Side-chain changes in a minibinder against CheW

The binder covers a surface of the bacterial chemotaxis protein CheW that is built mostly from strands, with a short stretch of helix and a few loop residues. Valines and isoleucines make part of it nonpolar, while arginines and glutamates add charge.

Target sequence: MEEYQLVVFRLGKEEYGVDIAKVQEIVRIQEITRIPQAPSFVEGIVNLRGKIIPIVDLKKRFNLEGEEVSERDKRVIVVNVSNQTIGIVVDSVSEIIRISREDIEPPPPIVAGIEAAYIEGVGKIDKRLIILLNIEKILTEKEKEEIKALKVS

Starting binder, 88 residues: SKKKLKELVEKAVEEAKKQIPKIAERNIIVSANDEKVEIEVDGVKSVMDDDSDIAYNKNPKTGFALMIYQLDDNTVSLSVEGKEIIVQ

Backbone model:
């Protein structure tokens, strides 16, 4: 029986999950250094213990709107996407869950305003609805090259 | 000082060992200095410090993972094997 283990996080009102295999660490939100002429989906960079981590704002990528949350609750989830280390800004992180593959349904064409291409599936656990992100697809191959170019200088 | 955080983390680990047999068999070492609390699970190290109020500990060979985070000054949550343990 196949299962997922997910780090659960929130963007606005919705809960999302990312496969633990893709997560490297979770840190407090830090001051983001903006990069002139960066692609619109790139918020900037942060320096995490000497490593330069590009920051992608999923709310902007998914065209989500919502009230600002306290900076105290915000986190950066550091993930590996096709051998690229990036940080994603999230409104909060809560836990690691296990969910059976049988409890995960294919995404409808659009869920929470997000195209199905970004979503592995939608799962239910304890009356919660968790949107499982396909982290490998949040960046196109062109966008991965654009992120590599940001590390020049 | 990270002494109180260390004590809370140790309490959460001990409670997890009572409830979750797979955790009870792990070699888990919690240590601290003035700057951090370090959690070592079967040789895999993770930290809680000024940059990381969440220790995310994942063994790449086995896929075993746990997450510990400080909910407030007096409260720690430990999430493992689909269970959450909260101590004060």
């Amino acid at each position: 029986m196949e299962e997922y283990q997910l780090v659960v996080f929130r963007l606005g009102k919705e809960e999302y999950g990312v496969d633990i295999a893709k997560v490297q660490e979770i840190v407090r939100i830090q001051e983001i250094t903006r990069i002139p002429q960066a692609p619109s989906f790139v918020e900037g960079i942060v320096n995490l213990r000497g490593k330069i981590i590009p920051i992608v704002d999923l709310k902007k990528r998914f065209n989500l709107e919502g009230e600002e949350v306290s900076e105290r609750d915000k986190r950066v989830i550091v993930v590996n996407v096709s051998n690229q280390t990036i940080g994603i800004v999230v409104d909060s992180v809560s836990e690691i869950i296990r969910i059976s593959r049988e409890d995960i349904e294919p995404p409808p064409p659009i869920v929470a305003g997000i195209e199905a291409a970004y979503i592995e599936g939608v799962g239910k656990i304890d009356k919660r609805l968790i949107i499982l992100l396909n982290i490998e697809k949040i960046l196109t191959e062109k966008e991965k090259e654009e992120i590599k170019a940001l590390k020049v200088s | 000082s990270k002494k109180k955080l260390k004590e809370l983390v140790e309490k959460a680990v001990e409670e997890a060992k009572k409830q979750i047999p797979k955790i009870a068999e792990r070699n888990i070492i919690v240590s601290a200095n003035d700057e951090k609390v370090e959690i070592e699970v079967d040789g895999v190290k993770s930290v809680m410090d000024d940059d990381s109020d969440i220790a995310y500990n994942k063994n790449p060979k086995t896929g075993f993972a746990l997450m510990i985070y400080q909910l407030d000054d007096n409260t720690v949550s430990l999430s493992v094997e689909g269970k959450e343990i909260i101590v004060q």

All structures and binding outcomes here are computed, not measured. Each candidate makes one change to the parent, the best binder so far.

Problem: Binder loop residue D51 rests against target L48 and shares a backbone hydrogen bond with R28. What does D51E do?

Solution: Computed binding stays about level, and the parent is kept. E51 retains both contacts and adds a salt bridge to target R49, which may be worth little where water competes for the charges.

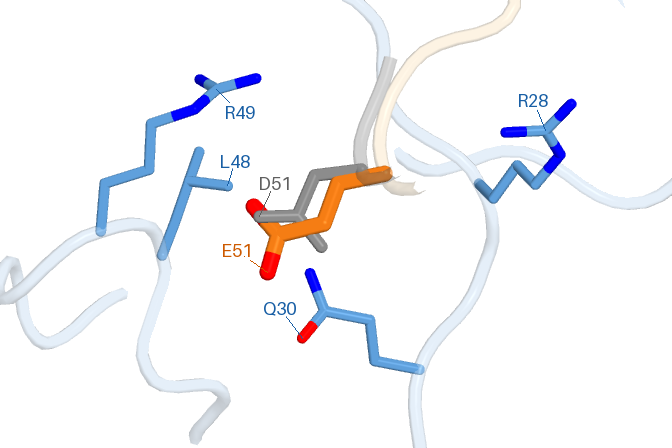
D51E is shown with the old side chain in gray, the new in orange, and target R28, Q30, L48 and R49 in blue. Dashes in these pictures mark polar contacts in a single prediction; the description keeps to bonds found in a majority of the models.

Problem: M67, on binder strand 5, packs against target V93, E95 and I96. How does M67S fare?

Solution: It is predicted to bind far worse and is dropped. The binder cannot be placed reliably, probably because a small, polar serine leaves this largely nonpolar patch uncovered.

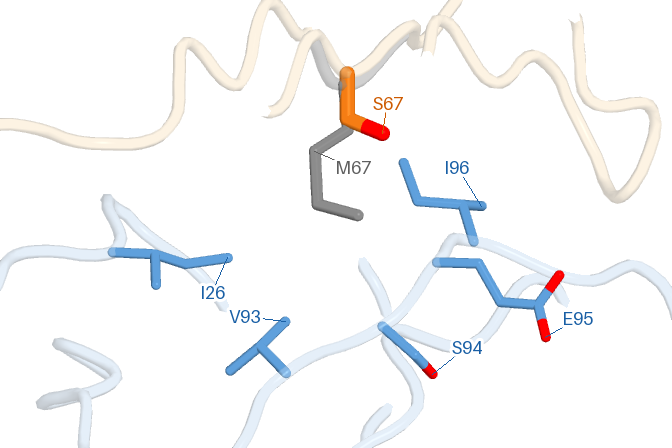
M67S is laid onto the parent's pose beside target V93, E95 and I96.

Problem: E81, in a binder loop, forms a salt bridge with target R98. What follows from E81K?

Solution: Computed binding goes down, so E81 stays. The modelled complex is uncertain, but lysine presumably replaces attraction to the arginine with repulsion.

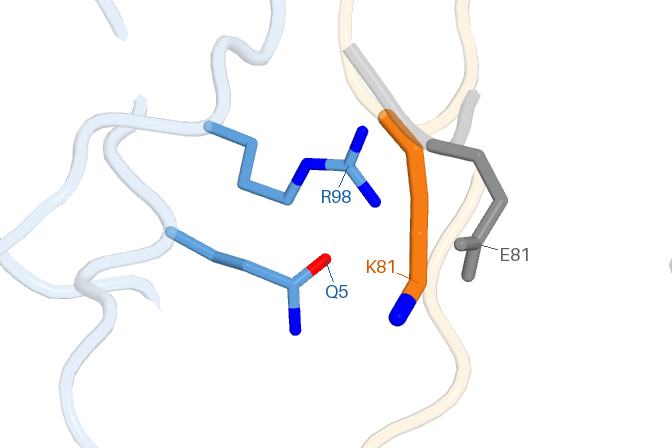
E81K appears with target Q5 and R98.

Problem: A55, on binder strand 4, has no consistent contact with CheW. Does A55V matter?

Solution: Predicted binding hardly moves, and the parent stands. Valine also finds no steady partner, which likely explains the tie, although binder D51 loses touch with target L48.

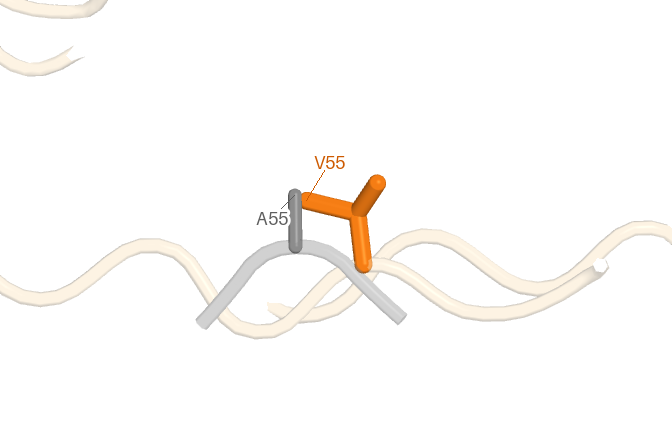
A55V is shown with no target residue near enough to draw.

Problem: Binder loop residue S52 only grazes target E25, I26, V27 and R49. What comes of S52T?

Solution: The candidate is predicted to bind about as well as the parent and is not kept. T52 brushes only I26. Binder D51 loses its contacts with target R28 and L48 while binder I54 reaches target R75, shifts that may offset each other.

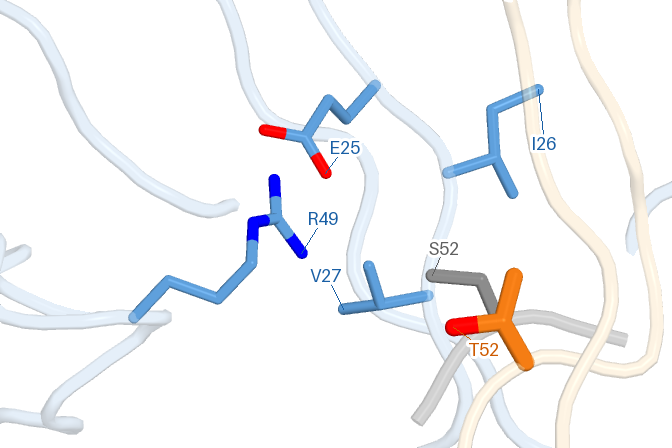
S52T is drawn with target E25, I26, V27 and R49.

Problem: What happens when M67R puts arginine in place of the methionine lying against target V93, E95 and I96?

Solution: Computed binding falls sharply, and methionine stays. No dependable arrangement of the complex emerges. Arginine has ample length, but its charge is probably costly to bury against valine and isoleucine.

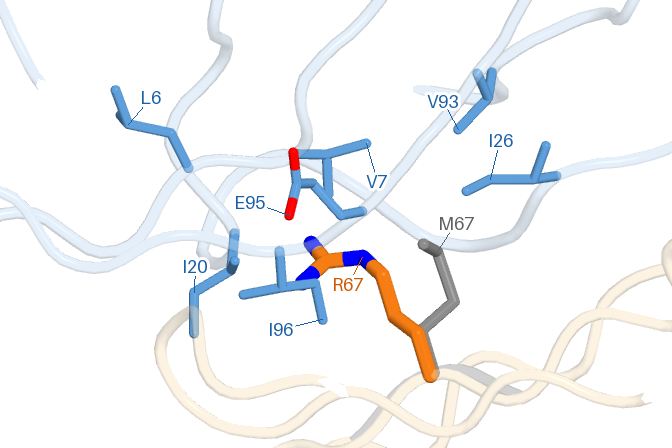
M67R is overlaid on the parent's pose near target V7, V93, E95 and I96.

Problem: E35 sits in a binder loop with no regular target partner. What is the effect of E35D?

Solution: There is no real change in predicted binding, and the parent remains. D35 also lacks a partner, so its length probably matters little. Elsewhere, binder I54 picks up a contact with target R75.

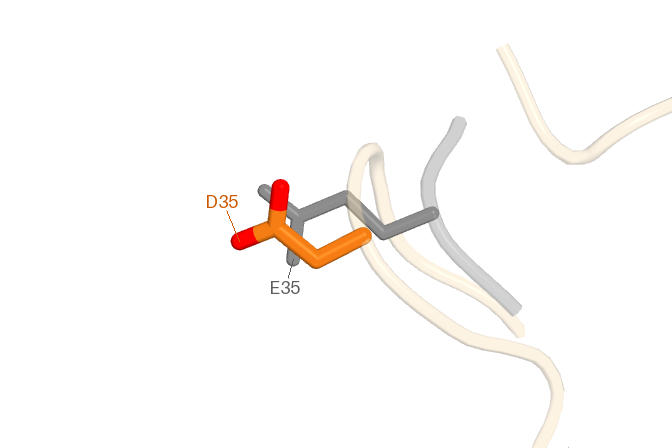
E35D has no target residue close enough to show.

Problem: Binder loop residue D53 lies against target R28 and forms salt bridges with R28 and R75. How does D53Q compare?

Solution: This candidate is predicted to bind much worse and is set aside. Its placement is uncertain, but neutral glutamine cannot form salt bridges, which suggests that these arginines need a negative partner.

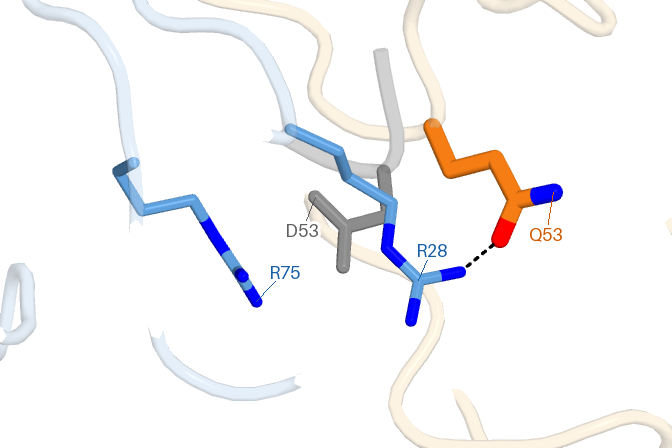
D53Q is shown beside target R28 and R75.

Problem: G82, in a binder loop, lightly touches target I96 and R98. What does G82P bring?

Solution: Computed binding goes down, and glycine is retained. There is no trustworthy pose to inspect. Proline restricts the backbone and may distort the loop that carries binder E81.

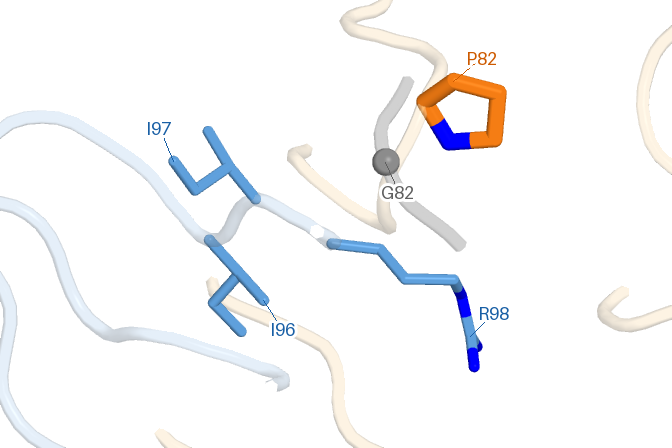
G82P appears with target I96, I97 and R98.

Problem: E84, on binder strand 7, sits near target E95, another negative charge. What follows from E84K?

Solution: Computed binding goes up, and this candidate becomes the parent. K84 only skims target S94 and E95, so relief of repulsion is a likelier cause than a firm new bond. Binder S79 trades its hydrogen bond to target I96 for packing, and binder Y56 meets target Q24.

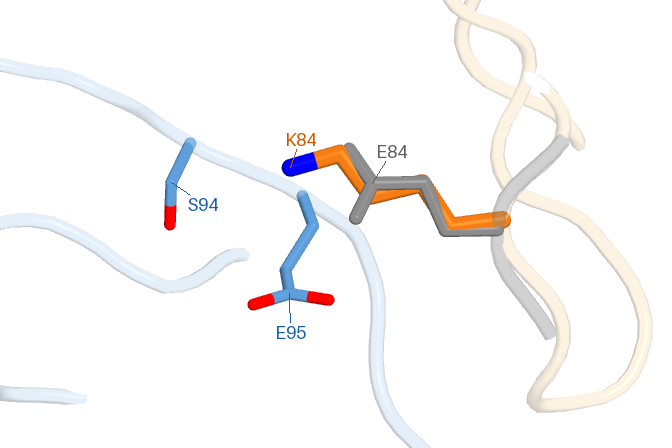
E84K is drawn beside target S94 and E95.

Problem: In this parent, binder S52 hydrogen-bonds to the backbone of target I26 and leans on V27. How does S52T fare here?

Solution: Predicted binding is about the same, so serine stays. T52 keeps the V27 contact without the hydrogen bond, suggesting that this bond contributes little.

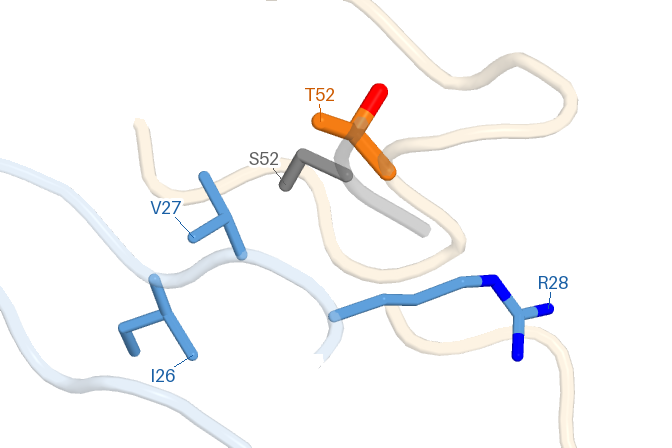
S52T is shown with target I26, V27 and R28.

Problem: Y69, on binder strand 5, hydrogen-bonds to target R75. What does Y69M do?

Solution: The candidate is predicted to bind better, and the change is carried forward. M69 gives up the bond and settles against target V93 and S94, while binder I54 gains contact with target R75. A flexible, nonpolar side chain may fit beside V93 more easily than a rigid ring.

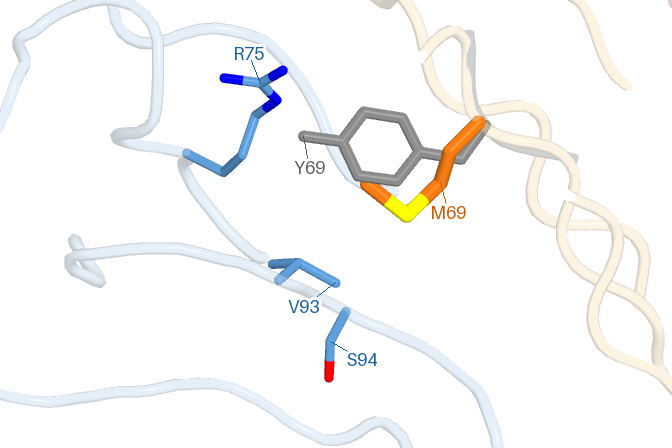
Y69M appears with target R75, V93 and S94.

Problem: Binder D51 still touches target L48 and pairs with the backbone of R28. What comes of D51Y?

Solution: Computed binding rises, making this the new parent. Y51 keeps both contacts and also lies against target R49, though binder K58 stops packing against target I20. Since glutamate's salt bridge made no difference earlier, the gain plausibly comes from the broad ring covering L48 and R49.

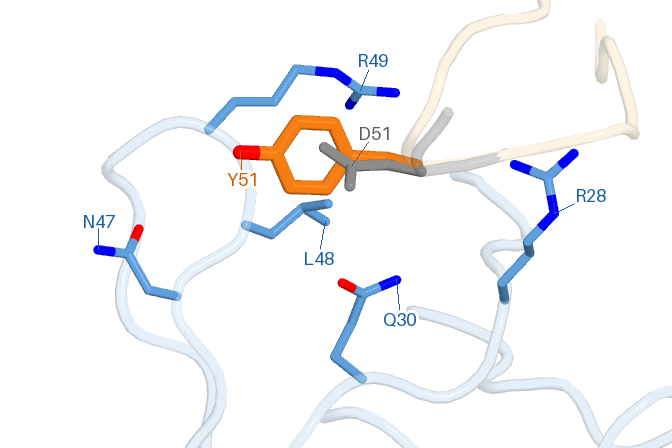
D51Y is drawn with target R28, L48 and R49.

Problem: Binder loop residue D50 hydrogen-bonds through its backbone to target R28. Does D50E alter anything?

Solution: Computed binding holds steady, and the parent is unchanged. E50 makes the same bond, as expected of a contact that does not use the binder's side chain.

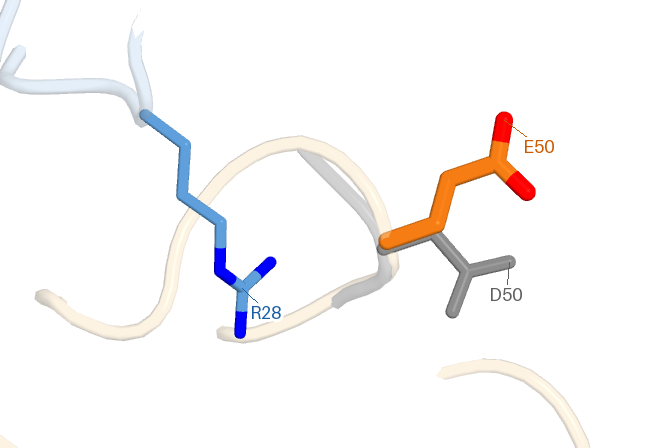
D50E is shown next to target R28.

Problem: E81D shortens the binder side chain that forms a salt bridge with target R98. What is the result?

Solution: The two designs are predicted to bind about equally, so E81 remains. D81 keeps the bridge and packs against R98, while binder S79, G82 and K84 gain hydrogen bonds to the target backbone. Taken with E81K, this suggests that charge matters more than length here.

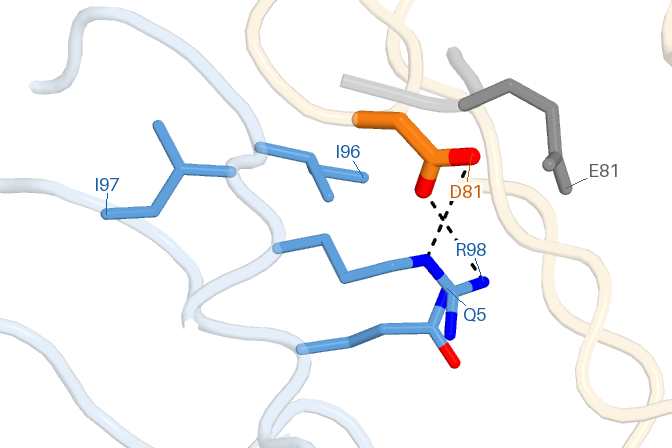
E81D appears with target Q5, I96, I97 and R98.

Problem: I54, on binder strand 4, nestles against target I26, R75 and V93. How does I54F compare?

Solution: It is predicted to bind worse and is dropped. F54 touches the same residues, but binder M67, M69 and S79 lose packing against target V7, V93 and I96, respectively. The larger ring may push its neighbours out of place, a cost that new hydrogen bonds from binder S79 and K84 apparently do not repay.

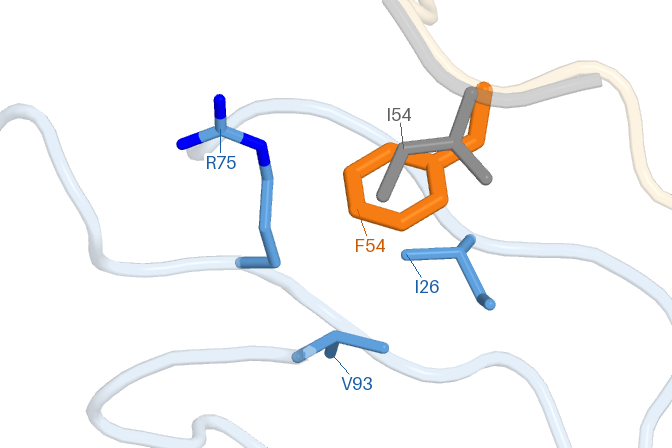
I54F is drawn with target I26, R75 and V93.

Problem: Binder M67 now contacts target V7 as well as V93, E95 and I96. What does M67R do in this parent?

Solution: Computed binding drops steeply, and the parent is kept. R67 touches E95 and hydrogen-bonds to the backbone of target S94, but loses V7, V93 and I96. Binder D49, I54 and Y56 also lose contacts. As with serine, missing nonpolar packing is the likely cause.

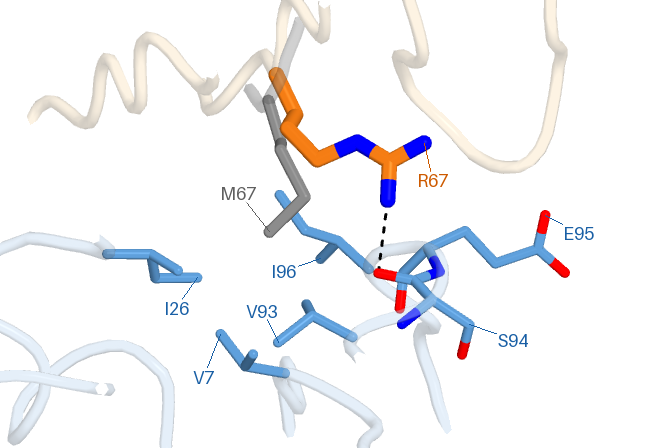
M67R is shown with target V7, V93, S94, E95 and I96.

The best design overall carries D51Y/Y69M/E84K and is predicted to bind far better than the start, in a confidently modelled complex.

Final binder: SKKKLKELVEKAVEEAKKQIPKIAERNIIVSANDEKVEIEVDGVKSVMDDYSDIAYNKNPKTGFALMIMQLDDNTVSLSVEGKKIIVQ

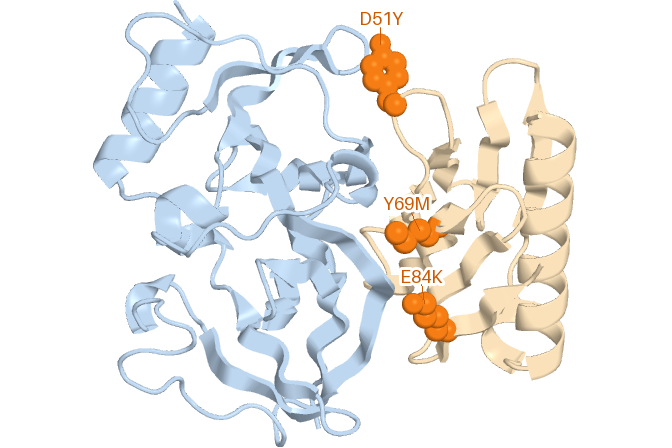
The whole final complex shows the target in pale blue and the binder in pale orange, with side chains that differ from the start as orange spheres.

The predictions favor a binder that covers target V7, I26, V93 and I96 with well-fitted nonpolar side chains: isoleucine at binder position 54 and methionine at 67 and 69. Binder Y56 and K58 extend the interface to the target helix around I20, though no candidate tests them.

Around that patch, the predictions favor aspartate at binder position 53 facing target R28 and R75, either acid at 81 facing target R98, lysine over glutamate at 84 near target E95, and tyrosine at 51 over target L48 and R49. Conservative changes at binder positions 35, 50, 52 and 55 make little computed difference. The binder residues to avoid, on these predictions, are a small polar or positively charged one at 67, a bulky ring at 54, a neutral amide at 53, a positive charge at 81 and proline at 82.